# Substitutions in an antibody Fv modelled against TonB

The target was the energy transducer TonB from Sphingomonadaceae, possibly a single domain of it. TonB proteins couple the proton motive force to nutrient uptake across the bacterial outer membrane.

Target sequence: PPGIVQGGDIGAQMVAGKPPRYPIESRRKREQGTVVLALTLGLDGAVESLSIARSSGFARLDDAARDAVRGWRWRPMVRDGQPVRVRGVVEIPFVLRSDAA

Starting Fv sequence: VH: EVQLVESGGGLVQPGGSLRLSCAASGFILSDYEMHWVRQAPGKGLEWVASIDLFQDNTYYADSVKGRFTISADTSKNTAYLQMNSLRAEDTAVYYCARSNWFSRRGGFQYWGQGTLVTVSS VL: DIQMTQSPSSLSASVGDRVTITCRASQSISSYLAWYQQKPGKAPKLLIYSASSLQSGVPSRFSGSRSGTDFTLTISSLQPEDFATYYCQQRRDYRYTFGQGTKVEIK

Predicted structure:
Amino acid sequence: PPGIVQGGDIGAQMVAGKPPRYPIESRRKREQGTVVLALTLGLDGAVESLSIARSSGFARLDDAARDAVRGWRWRPMVRDGQPVRVRGVVEIPFVLRSDAA
Amino acid sequence: EVQLVESGGGLVQPGGSLRLSCAASGFILSDYEMHWVRQAPGKGLEWVASIDLFQDNTYYADSVKGRFTISADTSKNTAYLQMNSLRAEDTAVYYCARSNWFSRRGGFQYWGQGTLVTVSS
Amino acid sequence: DIQMTQSPSSLSASVGDRVTITCRASQSISSYLAWYQQKPGKAPKLLIYSASSLQSGVPSRFSGSRSGTDFTLTISSLQPEDFATYYCQQRRDYRYTFGQGTKVEIK
Repeated sequence: PPGIVQGGDIGAQMVAGKPPRYPIESRRKREQGTVVLALTLGLDGAVESLSIARSSGFARLDDAARDAVRGWRWRPMVRDGQPVRVRGVVEIPFVLRSDAA
Repeated sequence: EVQLVESGGGLVQPGGSLRLSCAASGFILSDYEMHWVRQAPGKGLEWVASIDLFQDNTYYADSVKGRFTISADTSKNTAYLQMNSLRAEDTAVYYCARSNWFSRRGGFQYWGQGTLVTVSS
Repeated sequence: DIQMTQSPSSLSASVGDRVTITCRASQSISSYLAWYQQKPGKAPKLLIYSASSLQSGVPSRFSGSRSGTDFTLTISSLQPEDFATYYCQQRRDYRYTFGQGTKVEIK
């Protein structure tokens, strides 16, 4: 049986998924931060497990990131002709910056 | 198929204004980051501005801050660059580009063909 | 601001040669670096993202690497279609800075 391959930062390799919404209350309160999610991709490229590796410091932001990433899809990884499970991380930034125009 | 088509370039005098458009097809504009990058004749690439519609952020290069405004109209699936107080050094081909909305680790995967802006007396 | 210093500014090479282009960041940018190829009259094309990850559809002769603030694009065996100008781009801050470019010409 195939083992688990370490994929590192796999966010850029995502092939399907909707972005997280910036929670309205977080925007009003100007809450910002980056959520780091740890995940395992199954043999079909779907998310099998998902946890917060590093909190943004705000539960609403953490929840928004988790909810979005749970539905994301990756292309199945194949090693030596067999599909493998992948362990990786995804970084989701929540940033409230607009330059004056 | 993803396509980006720039328009609105032309000849303008110093101090003038132009608005560039980047019409997007094959994807929903608000799901991605959009960028403007320019290239003066015979010169390298220079990032100009970016917009992130899902987090409502805009970013500008120092050379254009206060003069240029990036925006988008999601109902027309089009991004814009309003350029005011144009200077000769703004002469360039202007490209629009798309990147994944969430990761600074990804690159600008899709580019338009460019539109030429010439600022000359 | 993060400055990206690219070298060499140009080089001449023959088909089959191993070509190496370097880009140095003025401060740490982690792996937030991309490489692009541009042919005359065309828009740039993404080759490498995240310093070393190959974009879909890019031939495996292209590779990227990082050592501290030094980044390298390598073409293991140059092909006729690889004669172009190459740019690095940092993506660490929200002020996406390009290097000056490296023109690869036929010898």

The site comprised helical residues G11–Q13 and R27, the strand E91–F94, and loop residues D9, M14, V15, G17–P20, Y22, W72 and V95–A101. Numbering is sequential along each chain; Fv residues are marked heavy or light, and all others belong to the target.

All structures and outcomes here were computed, and no affinity was measured. Each mutant was built on, and compared with, the current lead. This was initially the starting Fv, which could not be placed reliably on the target.

## Heavy F54S

Heavy F54S was predicted to bind about as well as the starting Fv, which remained the lead. Neither phenylalanine nor the small, polar serine at this CDR-H2 position gave a dependable binding mode, so contacts could not be compared.

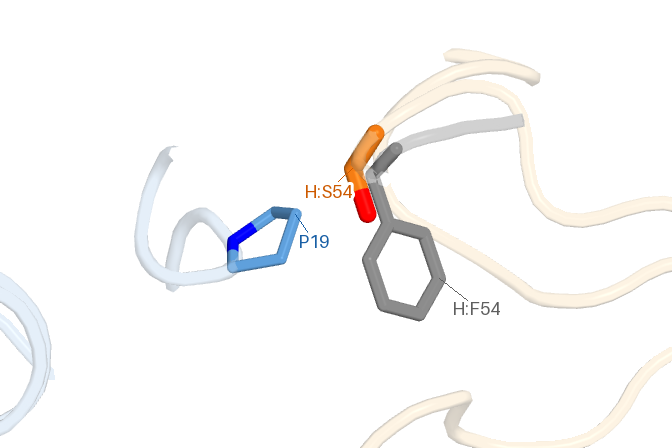
Heavy F54S near target P19, with the old side chain in gray, the new one in orange and target residues in blue. Dashes in these pictures mark polar contacts in a single prediction; the text counts only contacts that most of the models share.

## Heavy E33A

In the heavy E33A mutant, predicted recognition of the target was better, and it became the current lead. The Fv now adopted a defined position, although the CDR-H1 alanine made no persistent contact with TonB. The benefit was presumably indirect, perhaps from removing a carboxylate that was costly to bury.

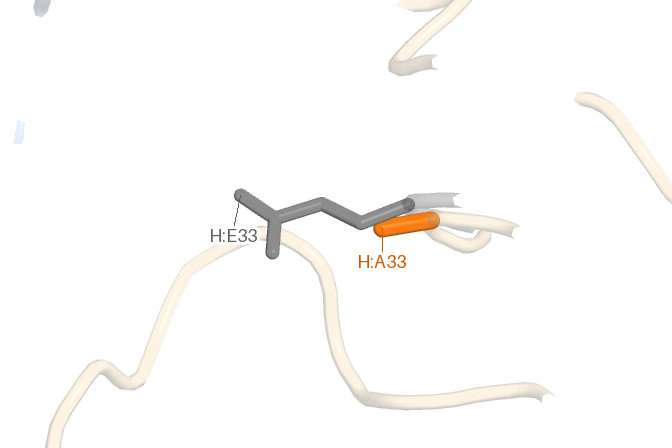
Heavy E33A, with no target residue close enough to be drawn.

## Heavy W101D

With heavy W101D in place, predicted binding fell, and the substitution was discarded. The CDR-H3 tryptophan had rested against target P19, P20 and P93; with aspartate, the complex no longer had a reliable arrangement. Proline rings suit an aromatic face and offer no compensation for a buried charge, which may explain the loss.

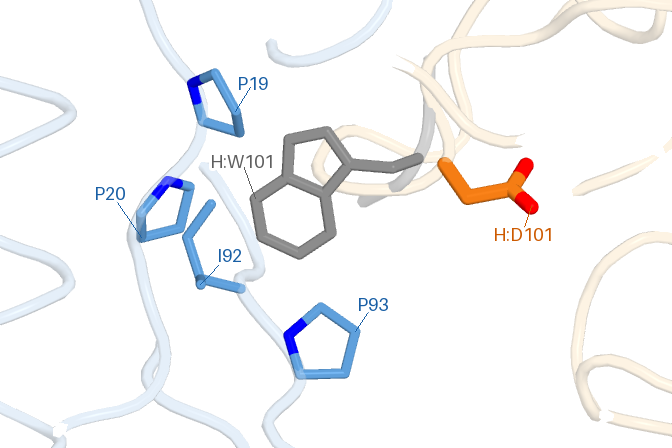
Heavy W101D beside target P19, P20, I92 and P93.

## Heavy F54S on the E33A background

When heavy F54S was introduced into the current lead, predicted affinity rose, and the substitution was retained. Phenylalanine had contacted target P19, P20 and R21, whereas serine touched only P19. Target E91 meanwhile gained a salt bridge from heavy R104 and a hydrogen bond from light Y32. The smaller side chain may have let the Fv settle more favorably, a benefit apparent only once heavy E33A was present.

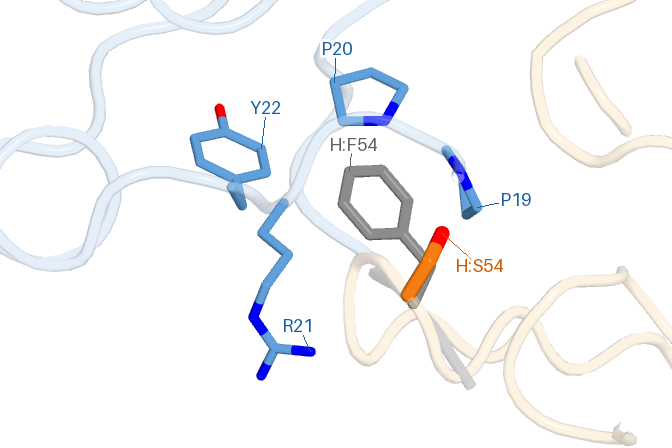
Heavy F54S beside target P19, P20, R21 and Y22.

## Heavy D31E/S103R

Heavy D31E/S103R was likely a poorer binder than the current lead and was not kept. In CDR-H1, aspartate had lain against target K18 and P19 and formed a salt bridge with K18; the longer glutamate retained only P19. In CDR-H3, serine had grazed target A12, while arginine found no stable partner. Also lost were the hydrogen bond from heavy Q55 to the target V95 backbone and the salt bridge between heavy R105 and target E91. The two substitutions' effects could not be separated.

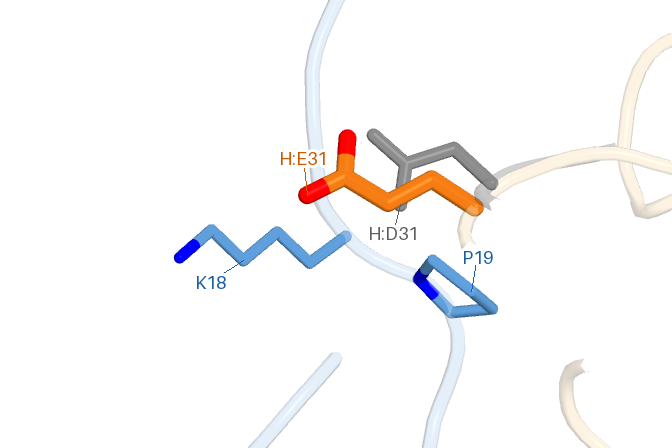
Heavy D31E beside target K18 and P19.

## Heavy I28A/W101T

In the heavy I28A/W101T mutant, predicted recognition was essentially intact, and the lead was unchanged. Alanine gave up a marginal CDR-H1 contact with target K18. Threonine only brushed P19, where tryptophan had covered P19, P20 and P93, and heavy N57 gained contact with target S98. The contacts did not readily explain this tolerance. Neutral threonine may suit the prolines better than aspartate, although the background and accompanying substitution also differed.

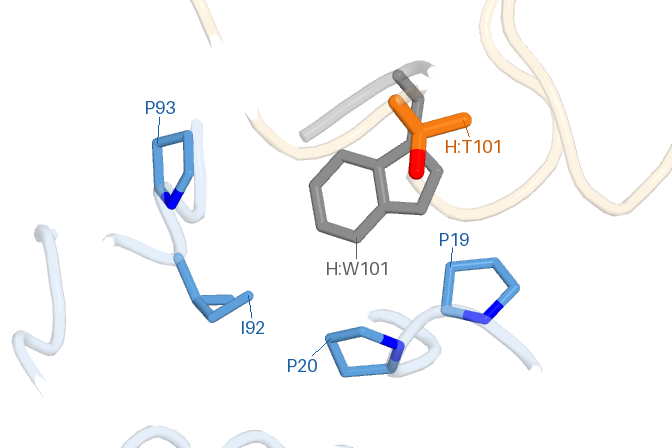
Heavy W101T beside target P19, P20, I92 and P93.

## Heavy D31Y

With heavy D31Y in place, predicted binding rose sharply, and this mutant became the current lead. Tyrosine gave up the salt bridge to target K18 but extended across G17, K18 and P19. A flat ring plausibly fitted the exposed glycine backbone, the lysine's aliphatic stem and the proline. The gain came despite loss of the bonds from heavy R104 and light Y32 to target E91.

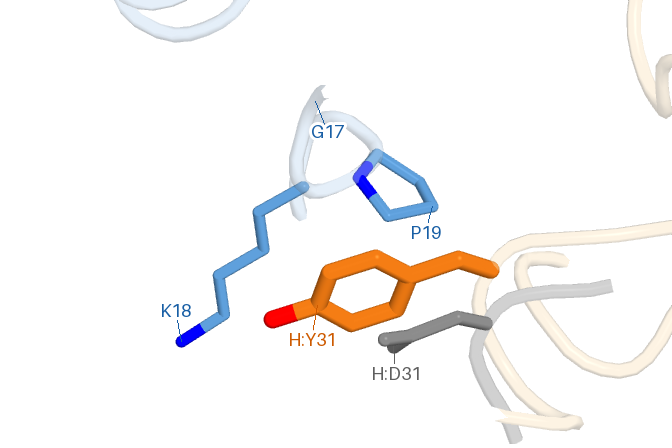
Heavy D31Y beside target G17, K18 and P19.

## Heavy Y31F

When heavy Y31F was introduced, predicted affinity fell, so tyrosine was kept. Phenylalanine contacted the same target residues, G17, K18 and P19, and heavy T58 even gained a hydrogen bond to target S98. The comparison implied a role for the tyrosine hydroxyl, but the contacts revealed no hydrogen bond to account for it.

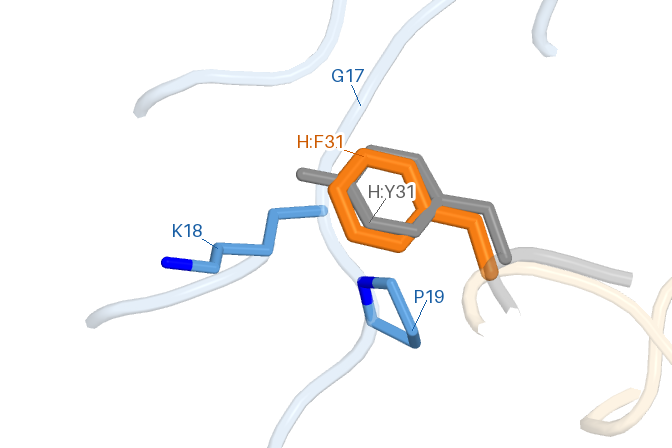
Heavy Y31F beside target G17, K18 and P19.

## Heavy F102S with light Y94V

Heavy F102S with light Y94V was likely a much poorer binder than the current lead and was discarded. The CDR-H3 phenylalanine had occupied a largely hydrophobic patch formed by target G11, M14, W72, I92 and P93; serine reached only P93. In CDR-L3, valine lost the tyrosine's faint contact with target V95. New contacts of heavy N57 with target S98 and heavy W101 with target I92 did not compensate. Vacating the patch was the likelier cause, though neither substitution was tested alone.

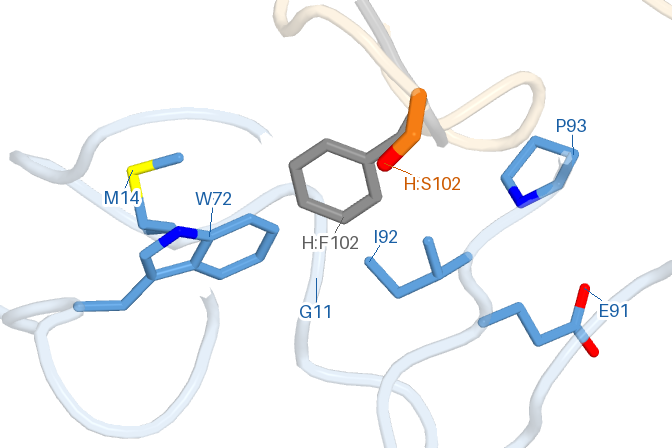
Heavy F102S beside target G11, M14, W72, I92 and P93.

## Heavy Y59R/F102L

In the heavy Y59R/F102L mutant, predicted recognition was far poorer, and neither substitution was kept. The CDR-H2 tyrosine had hydrogen-bonded to the target R97 backbone, whereas arginine merely grazed D99. Leucine left the phenylalanine's patch and contacted target V95 instead. Heavy W101 gained target I92, light Y94 gained target P93, and heavy R104 again paired with target E91. Hydrophobicity alone may not suffice at heavy position 102, but the lost hydrogen bond could also have contributed.

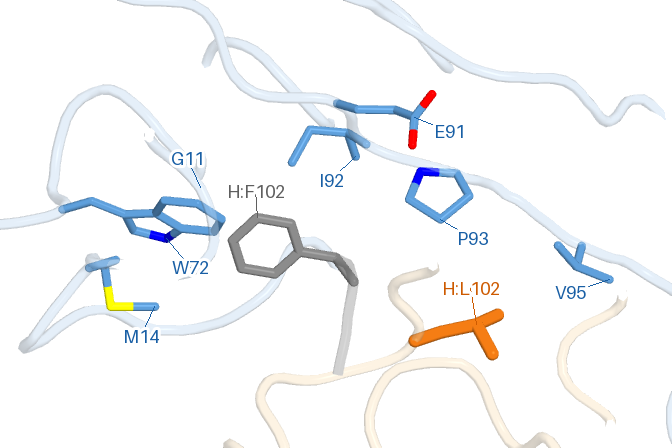
Heavy F102L beside target M14, W72, I92, P93 and V95.

## Heavy D52N/D56G

With heavy D52N/D56G in place, predicted binding rose, and both CDR-H2 substitutions were carried forward. Heavy position 52 had no lasting target contact before or after. Heavy D56 had formed a salt bridge with target R27 and, through its backbone, a hydrogen bond to S98; glycine only skimmed S98, which gained a hydrogen bond from heavy T58. Reduced negative charge or added flexibility may have helped the loop align with the target's C-terminal segment, but neither substitution could be credited individually.

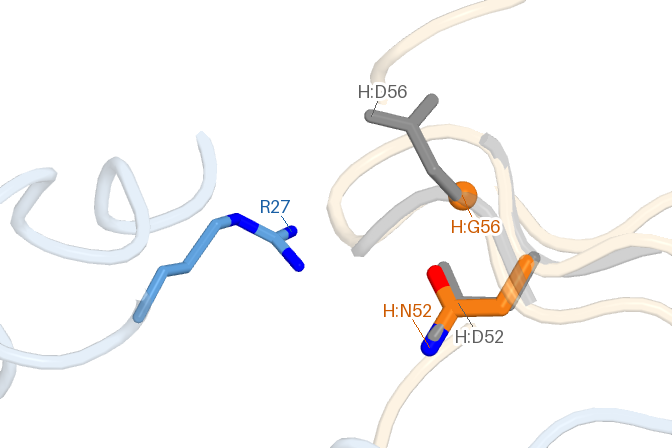
Heavy D52N/D56G near target R27.

## Heavy N57D

When heavy N57D was introduced, predicted affinity fell, and asparagine was retained. Its amide in CDR-H2 had hydrogen-bonded to the backbone of target V95 and R97, whereas aspartate made only slight contact with R97. Hydrogen bonds from heavy T58 and Y59 to the backbone of target D99 and R97, respectively, also disappeared, although heavy K65 gained contact with D99. A carboxylate cannot donate to backbone carbonyls, which probably unsettled this network.

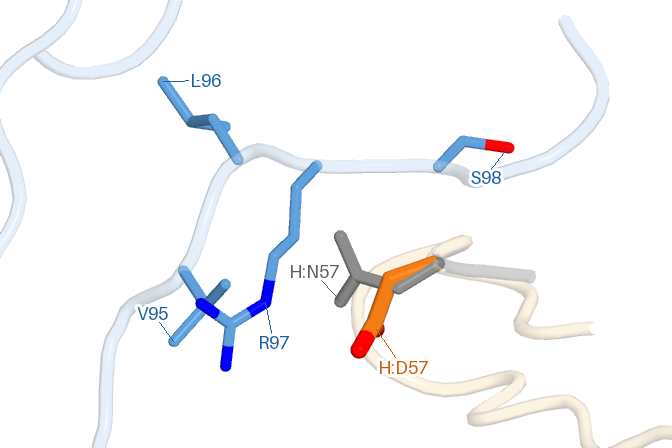
Heavy N57D beside target V95, L96, R97 and S98.

## Heavy Y31F/Y32K

Heavy Y31F/Y32K was likely a far weaker binder than the current lead and was set aside. Phenylalanine kept only P19 of the target G17–P19 stretch, and lysine lost its predecessor's glancing contact with V15. Heavy Q55 lost target Y22 and the V95 backbone, and heavy F102 lost target M14. Heavy R104 paired with target E91, but light R95 approached the like-charged target R97. Heavy Y31F had been unfavorable alone in an earlier lead, and the adjacent lysine may have compounded the disruption.

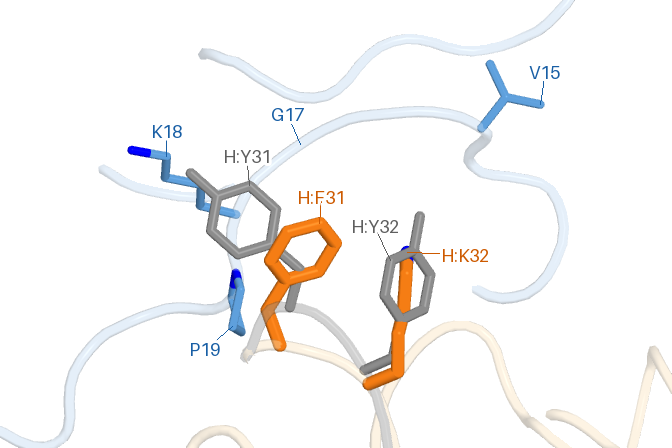
Heavy Y31F/Y32K beside target V15, G17, K18 and P19.

## Heavy Y31I

In the heavy Y31I mutant, predicted recognition was much poorer, and the lead was unchanged. Isoleucine contacted target P19 but not G17 or K18, suggesting that a branched side chain could not span the surface as tyrosine did. Heavy Q55 also lost its hydrogen bond to the target V95 backbone. Salt bridges from heavy R104 and R105 to target E91, and a hydrogen bond from heavy N100 to the target A12 backbone, did not offset the losses.

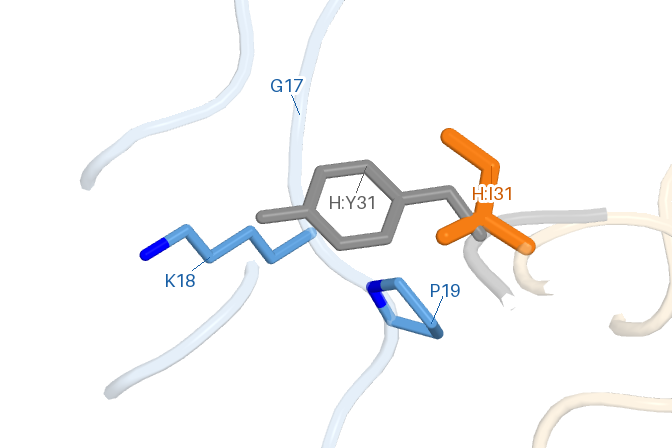
Heavy Y31I beside target G17, K18 and P19.

## Heavy Y31F/S103M

With heavy Y31F/S103M in place, predicted binding fell steeply, and both substitutions were discarded. Phenylalanine retained target K18 and P19 but lost G17. Methionine lay against target G11, where serine had lightly touched G11 and A12. Heavy F102 lost target M14 and I92, and heavy N57 lost its bond to the target R97 backbone, while heavy N57, N100 and W101 gained target S98, the A12 backbone and I92, respectively. Methionine may have displaced the neighboring heavy F102, although its effect was not isolated.

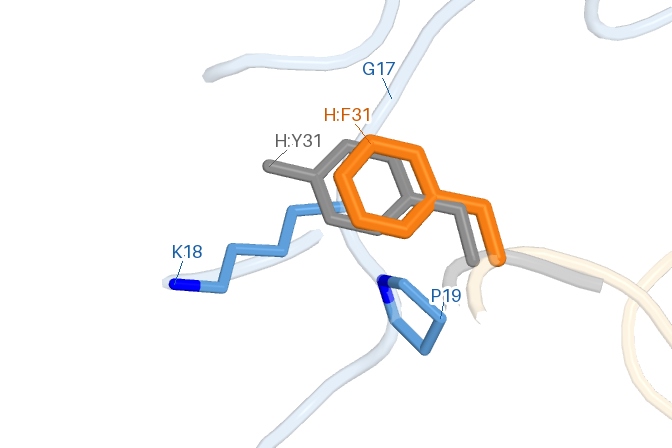
Heavy Y31F beside target G17, K18 and P19.

## Light Y49G

When light Y49G was introduced, predicted affinity held, and the current lead was kept. This framework tyrosine had contacted target A12 and hydrogen-bonded to Q13; glycine did neither. Heavy S103 gained contact with target A12, and light R95 moved near the like-charged target R97. The tyrosine's contacts therefore appeared dispensable or replaceable.

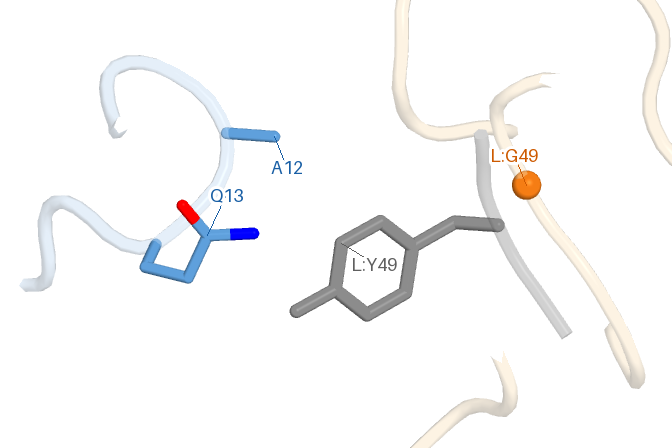
Light Y49G beside target A12 and Q13.

## Final design and features favored by the predictions

The best design carried heavy D31Y/E33A/D52N/F54S/D56G and an unchanged light chain. It had a confidently modelled interface and was predicted to bind far better than the starting Fv.

Final Fv sequence: VH: EVQLVESGGGLVQPGGSLRLSCAASGFILSYYAMHWVRQAPGKGLEWVASINLSQGNTYYADSVKGRFTISADTSKNTAYLQMNSLRAEDTAVYYCARSNWFSRRGGFQYWGQGTLVTVSS VL: DIQMTQSPSSLSASVGDRVTITCRASQSISSYLAWYQQKPGKAPKLLIYSASSLQSGVPSRFSGSRSGTDFTLTISSLQPEDFATYYCQQRRDYRYTFGQGTKVEIK

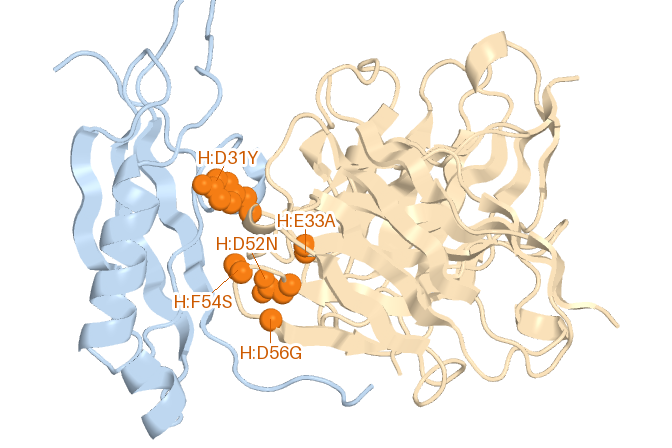
The whole final complex, with the target in pale blue, the Fv in pale orange and side chains differing from the start as orange spheres.

The predictions favored aromatic side chains on two target surfaces. Across G17–P19, tyrosine at heavy 31 outperformed aspartate, phenylalanine and isoleucine. Heavy F102 filled the patch around target M14, W72, I92 and P93, and both double mutants replacing it fared far worse. Heavy W101 covered the adjacent prolines, although threonine was tolerated alongside heavy I28A.

Along target V95–D99, the predictions favored neutral hydrogen-bonding side chains directed at the backbone, supplied by heavy Q55, N57, T58 and Y59. Small residues were preferred at heavy 33 and 54, and asparagine with glycine at heavy 52 and 56.

Acidic residues were disfavored at heavy 31, 33, 57 and 101, as were mutants that included a longer side chain at heavy 103. The final model had salt bridges from heavy R105 to target D9 and from heavy K65 and light R95 to target D99, but those to target K18, R27 and E91 could be lost in improving mutants. The predictions thus weighed against sacrificing aromatic coverage or backbone hydrogen bonds to gain a charge pair.